The target is a bacterial FAS1 domain-containing protein.

Target sequence: MKNLILTSALLLSGSAFAGGGSMVPSGNTIASIVANDPNFSTLLAAVQAAGLVDTLNSAGPFTVFAPTNAAFAKIPEADLNALLNDPAQLKALLLYHVVPGRVTAAQVTKLTSAKTVNGANINVSTSGGMVMINDATVTKADVRASNGVIHVIDTVLMP

Starting binder sequence: PTELERLKKLMASLMPEREAEIWYRLYLLMRKHARKEGLTEEEFEEFIKGRIRNFIPNKLAQENQ

Predicted starting complex, target first:
């Protein structure tokens, strides 16, 4: 059986059970882009588990370094278990992927570091003509959202 | 098979097994978070069923074009 799929993660429409906020991203926000791309299925699940959907739907602007499903697969089992057993650590990890402001690829290449929403810094470098965030490579840059910009990375950023 | 086993199997049809396993483990955290926010199991399952359907490629409903 062939798995021909033009796959996109679709957002659930608004919900009558959401008391404290929107579980549904609105517009072309970072959250919506992540929700509509199956390559970010795991990132979306993590964001939802950490209660960060409303944050990523907020006005921002934000720059998000978005790891793919394959990037999550590289996490060593011990580190993954630590994250899964500590929701506060998962939230802190996800906020480490968020930088305040709309920082384009051109601007990123001029930085040596940036402070994340987590409060910790990421390190910016280049290797072989590719932008590196810590030890992660940016594989696709400048994905525009209404509330910011997304840079796709191949490795989860670990503080 | 349980709903959890069906979900795990569905996600494994959409992505490599290791990636699906990690997604599934995060799904369990999402479920725990929803319960802390006051959702009943039925409310959470209805919420997730919409999302699972959106992840299902139309491979069975669409052709083999």
């Amino acid at each position: 059986m062939k798995n021909l799929i033009l796959t996109s993660a679709l957002l659930l429409s608004g919900s009558a059970f959401a008391g404290g906020g929107s579980m549904v991203p609105s517009g072309n926000t970072i959250a919506s882009i992540v929700a509509n791309d199956p390559n970010f299925s795991t990132l979306l699940a993590a964001v939802q588990a950490a209660g960060l959907v409303d944050t990523l739907n907020s006005a921002g602007p934000f720059t998000v370094f978005a790891p793919t499903n394959a990037a999550f697969a590289k996490i060593p089992e011990a580190d993954l278990n630590a994250l899964l057993n500590d929701p506060a650590q998962l939230k802190a990890l996800l906020l480490y992927h968020v930088v305040p402001g709309r920082v384009t690829a051109a601007q990123v290449t001029k930085l040596t570091s940036a402070k994340t929403v987590n409060g910790a810094n990421i390190n910016v470098s280049t290797s072989g003509g590719m932008v590196m965030i810590n030890d992660a490579t940016v594989t696709k840059a400048d994905v525009r959202a209404s509330n910011g910009v997304i840079h796709v990375i191949d490795t989860v950023l670990m503080p | 098979p349980t709903e959890l086993e069906r979900l795990k199997k569905l996600m494994a049809s959409l992505m490599p097994e290791r990636e699906a396993e990690i997604w599934y483990r995060l799904y369990l955290l999402m479920r725990k978070h929803a319960r802390k926010e006051g959702l009943t199991e039925e409310e959470f399952e209805e919420f997730i069923k919409g999302r699972i359907r959106n992840f299902i490629p139309n491979k069975l409903a669409q052709e083999n074009q």

All complexes described here were modeled, and the binding outcomes drawn from them are predictions, not measurements.

## Mutant 1: R25→V + G50→D

Binder R25, in helix 2, formed a salt bridge with target E77, hydrogen-bonded to N81 and lay against L80 and L84. Binder G50, in helix 3, had no stable contact. The mutant was predicted to bind less strongly than the starting design and was dropped. It could not be placed confidently on the target. Valine lacks arginine's charge and reach, a plausible cause, although G50→D may have contributed.

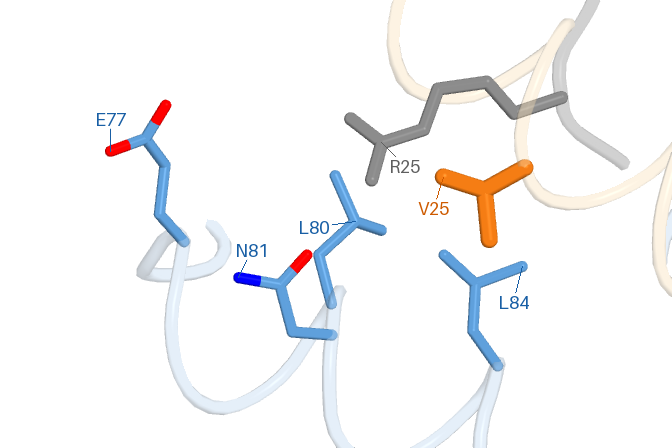
R25→V near target E77, L80, N81 and L84, with the old side chain gray, the new one orange and target residues blue. Each close-up shows one of several predicted models, with close polar atoms joined by dashes; the text follows the consensus of the predictions, so the two can differ.

## Mutant 2: F47→Q + F55→Y

In binder helix 3, F47 grazed target Q48 and F55 rested on S41. The pair was judged likely to benefit binding and was carried forward. The binder shifted: Y55 reached target P38 as well as S41, Q47 made no steady contact, and binder R18 left target A73. Tyrosine may suit this partly polar patch by keeping the ring and adding a hydroxyl, but neither substitution was tested alone.

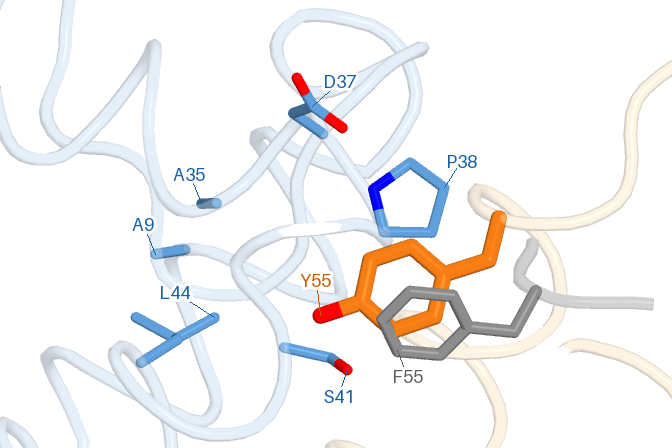
F55→Y with target A35, D37, P38, S41 and L44 among the residues drawn.

## Mutant 3: I22→M + E37→K

Binder I22, in helix 2, sat against target F72, A73 and L80, while binder E37 had no regular partner. With both substitutions, predicted binding was greatly weakened, and they were discarded. No reliable pose emerged. Flexible methionine may fill this hydrophobic patch less well than branched isoleucine, though the charge reversal could also be responsible.

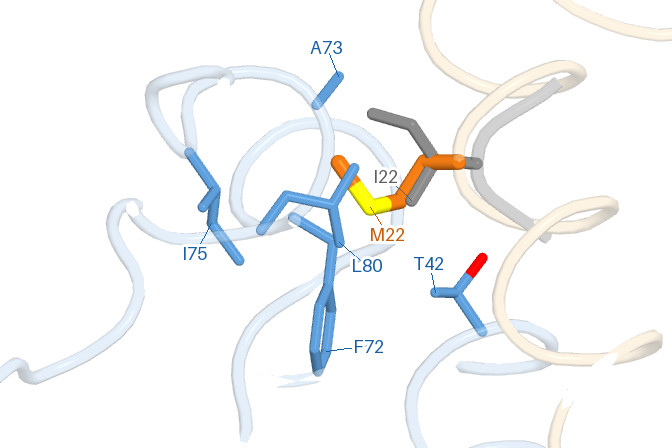
I22→M near target T42, F72, A73, I75 and L80.

## Mutant 4: L39→Q

L39 lay in a binder loop and made no lasting contact with the target. The mutant was predicted to bind more strongly than the best design so far and replaced it. Q39 made no lasting contact either, so the interface did not explain the gain. A polar side chain may simply suit the loop better.

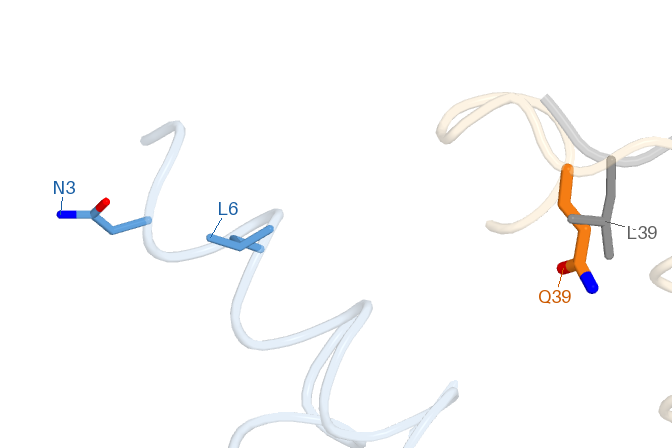
L39→Q with target N3 and L6.

## Mutant 5: M15→A + Q47→M

Binder loop residue M15 brushed target P38, S41 and N69, and binder Q47 by now hydrogen-bonded to target Q48. The pair was predicted to be highly detrimental and was not kept. Neither new residue held a contact. Binder H33 lost target A49, while R18 gained a hydrogen bond to the backbone of target I75. Losing the bond to Q48 and shortening residue 15 could each have mattered.

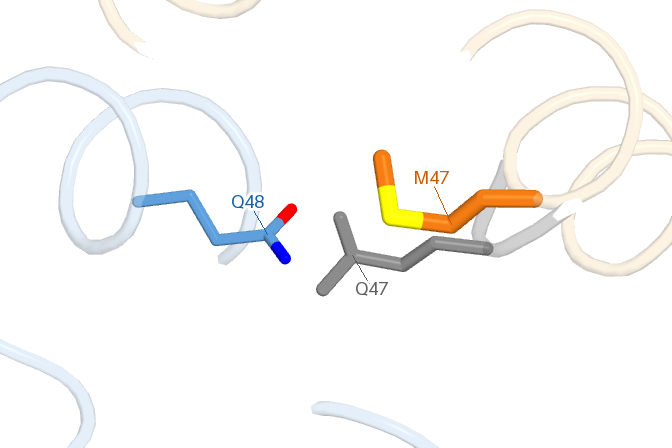
Q47→M beside target Q48.

## Mutant 6: Q47→Y

This substitution again replaced the binder glutamine that bonded to target Q48. Modeled binding weakened, so Q47 stayed. Y47 both hydrogen-bonded to Q48 and packed against it, but binder R51 gave up its own bond to Q48 and moved to target A35. The bulky ring probably disturbed an arrangement that the slimmer glutamine allowed.

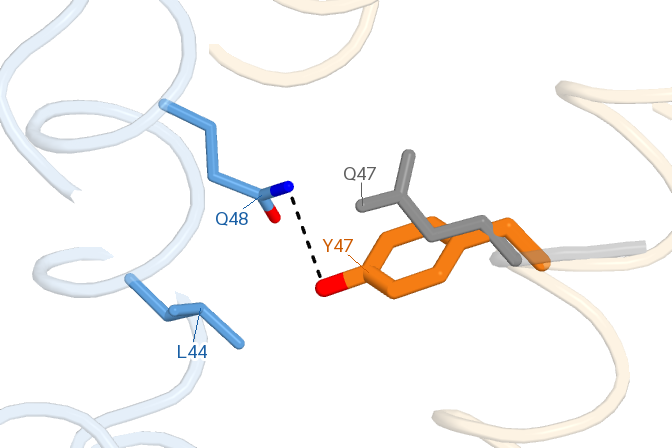
Q47→Y near target L44 and Q48.

## Mutant 7: Y55→D

Binder Y55 covered target D37, P38 and S41. The mutant was expected to bind far less strongly than the best design so far and was set aside. D55 only skimmed target A35. Aspartate removed the ring's packing surface and was probably also repelled by target D37.

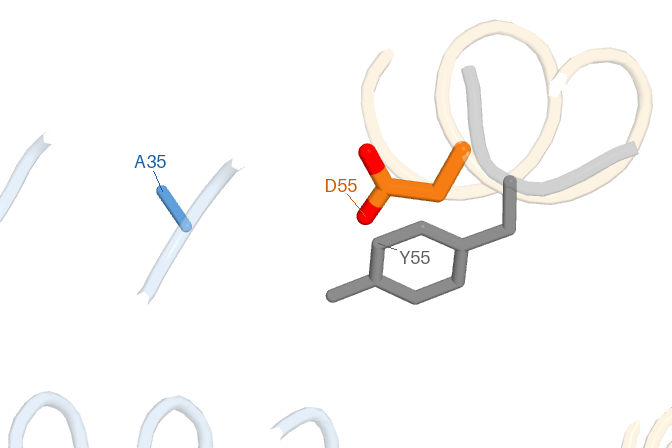
Y55→D with target A35, the old binder laid onto the new pose.

## Mutant 8: L29→F + Y55→L

Binder L29, in helix 2, touched target A49 and L84, and Y55 lay over D37, P38 and S41. The combination was predicted to harm binding severely and was rejected. F29 extended to target N85, D86, P87 and L90, but L55 kept only S41. Binder W23, H33 and R51 gained contacts, while I22 lost target L80. The extra contacts apparently did not make up for losing the ring at 55, or F29 itself displaced the helix.

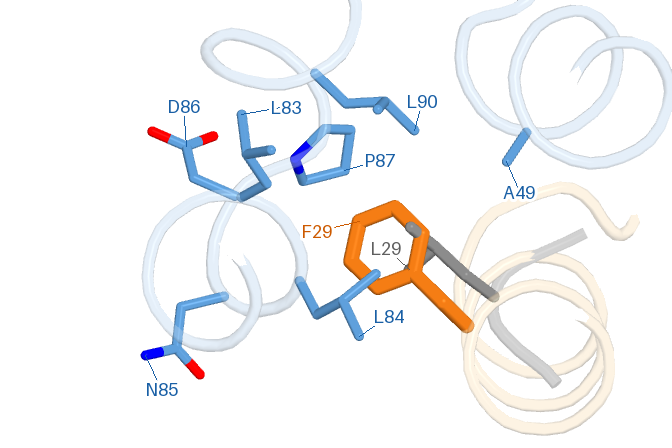
L29→F among target A49, L83, L84, N85, D86, P87 and L90.

## Mutant 9: R18→D + R25→E

Both binder arginines formed salt bridges with target E77, and R25 also lay along L80 and L84. Making them acidic sharply weakened predicted binding, and both arginines were retained. The mutant had no dependable pose. Two attractions to E77 had presumably become repulsions, though their separate costs were not resolved.

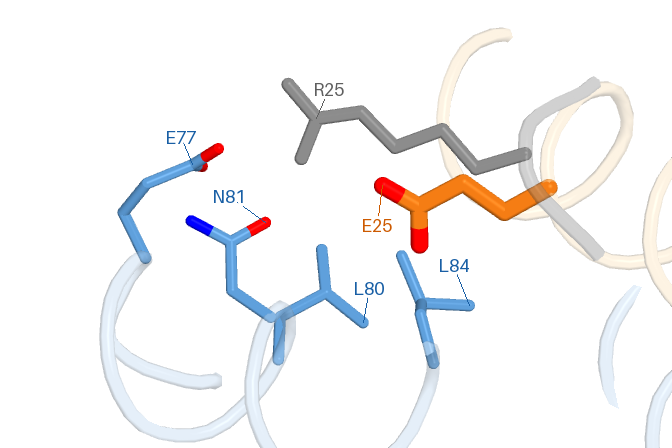
R25→E near target E77, L80, N81 and L84, the mutant laid onto the earlier design's pose.

## Mutant 10: M30→V

Binder M30, in helix 2, rested on target A45, Q48 and A49. The mutant was predicted to bind about as strongly as the best design so far, which stayed in place. V30 kept all these contacts. Binder Y27 gained packing on A45 and a hydrogen bond to Q48, perhaps offsetting the loss of binder H33's contact with A49 and R51's bond to Q48.

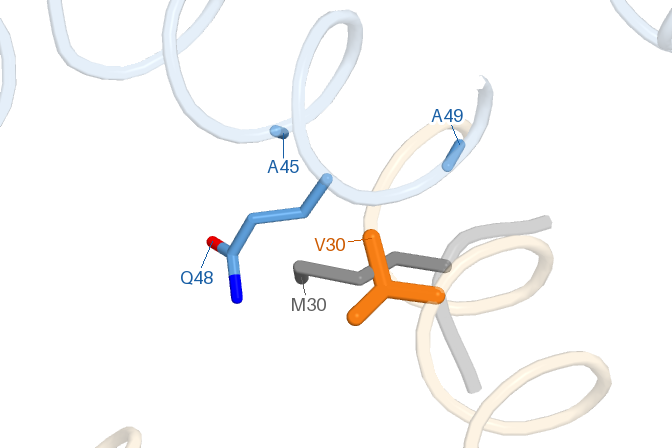
M30→V against target A45, Q48 and A49.

## Mutant 11: E19→F + R51→Q

Binder E19, in helix 2, touched target N69 and A70. Binder R51, in helix 3, leaned on target L44 and hydrogen-bonded to Q48. The pair was judged likely to be very detrimental and was dropped. Its pose was uncertain. A ring may fit poorly beside N69, or glutamine may be too short to replace R51.

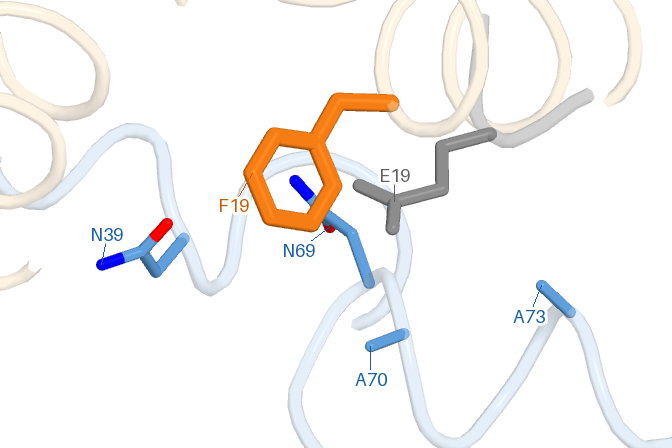
E19→F near target N39, N69, A70 and A73, the mutant laid onto the earlier design's pose.

## Mutant 12: L29→W + M30→Y

Binder L29 and M30 together covered target A45, Q48, A49 and L84. With both aromatics introduced, computed binding fell steeply, and neither was kept. No convincing pose was found. Two large rings probably crowded a surface whose small alanines let the binder helix lie close.

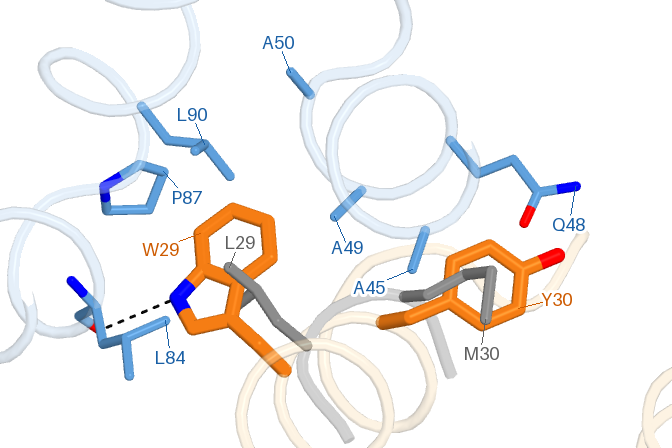
L29→W + M30→Y with target A45, Q48, A49, A50, L84, P87 and L90.

## Mutant 13: H33→R

Binder H33, in helix 2, touched only target A49. The mutant was predicted to bind more strongly and became the best design so far. The pose shifted, with R33 lying across target A49 and G51, while binder L29 lost A49. No salt bridge appeared, so arginine's length probably counted for more than its charge.

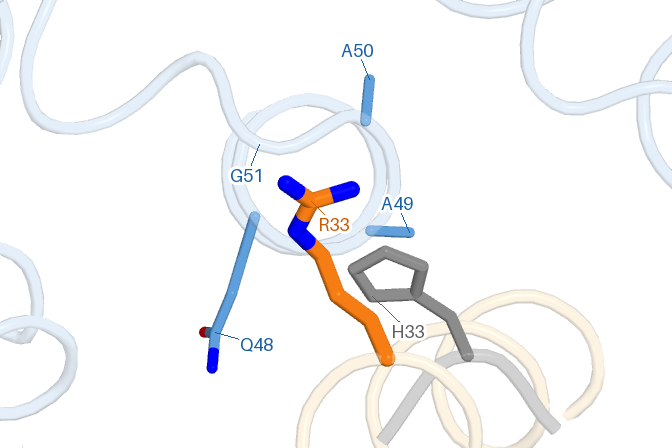
H33→R near target Q48, A49, A50 and G51.

## Mutant 14: E37→Q + N58→K

Neither binder E37 nor N58, in helix 3, engaged the target consistently. The pair was predicted to benefit binding and was adopted. Q37 remained free, but K58 hydrogen-bonded to the backbone of target N36 and packed against P38. In the shifted pose, binder K59 also met P38 and L29 regained target A49. Lysine's reach to this loop was a plausible reason, although removing the charge at binder position 37 may have helped.

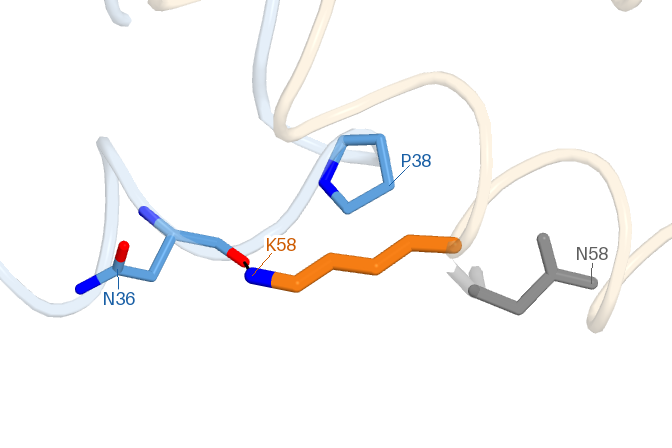
N58→K with target N36 and P38, the old binder laid onto the new pose.

## Mutant 15: G50→I + K59→M

In binder helix 3, G50 had no steady partner and K59 touched target P38. The two substitutions improved predicted binding and were carried forward. I50 made no steady contact and M59 stayed on P38, so the contacts offered no explanation. Replacing glycine may have stiffened the helix, and methionine may better match the nonpolar proline.

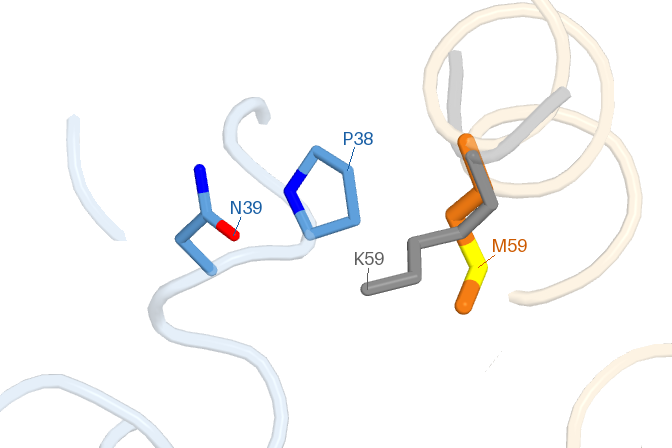
K59→M near target P38 and N39.

## Mutant 16: M15→I

Binder M15 lightly touched target S41 and N69 from its loop. The mutant was predicted to bind far less strongly than the best design so far and was discarded. I15 made the same light contacts. Elsewhere, binder Q47 lost its bond to target Q48 and R18 left A73, while I22 gained F72 and K58 packed on N36. These changes did not clearly explain so large a drop. Methionine may support the loop's shape in a way that isoleucine, and perhaps alanine, cannot.

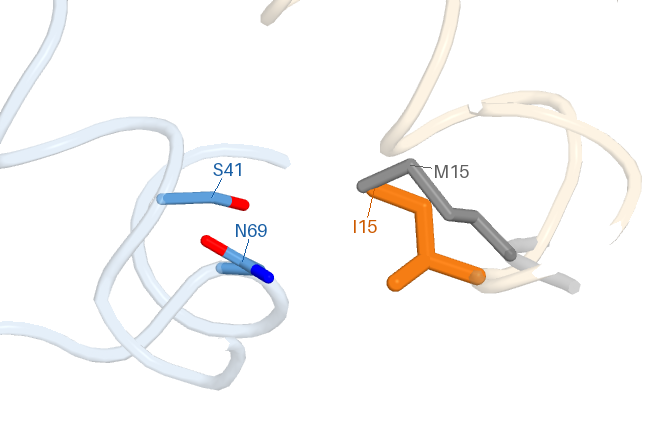
M15→I near target S41 and N69.

## The final design and what the target favors

Mutant 15 was the best overall, with a confidently modeled interface and far better predicted binding than the start. It carried H33→R + E37→Q + L39→Q + F47→Q + G50→I + F55→Y + N58→K + K59→M.

Final binder sequence: PTELERLKKLMASLMPEREAEIWYRLYLLMRKRARKQGQTEEEFEEQIKIRIRNYIPKMLAQENQ

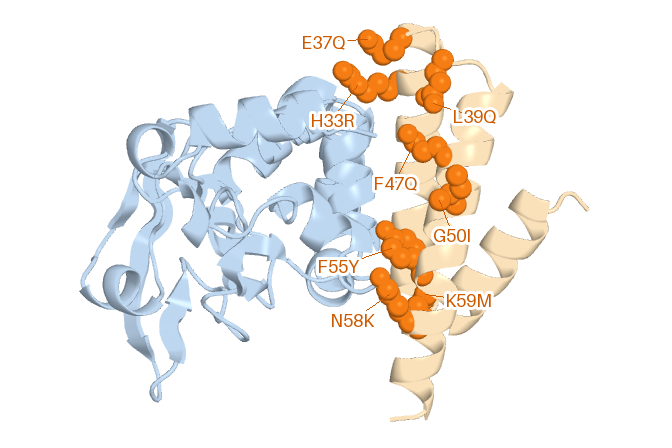
The whole final complex, with the target pale blue, the binder pale orange and side chains that differ from the start as orange spheres.

On binder helix 2, the predictions favored arginines at 18 and 25 facing target E77, and aliphatic side chains at 22, 26, 29 and 30 over target A45, A46, A49, A73, L80 and L84. Position 30 accepted methionine or valine, and long arginine was preferred to histidine at 33. Binder W23 on target S41 and L26 were never varied, so their importance rested on contacts alone.

On binder helix 3, the predictions favored Q47 and R51 hydrogen-bonding to target Q48, tyrosine at 55 over P38 and S41, and long side chains at 58 and 59 reaching the loop at N36 and P38. In the binder's loops, they favored methionine at 15 and glutamine at 39, despite little or no target contact.

The clearest single substitutions to avoid were Y55→D and M15→I, followed by Q47→Y. Paired substitutions also argued against acids at 18 and 25, aromatics at 19, 29 and 30, methionine at 22 and leucine at 55, though none of these was isolated.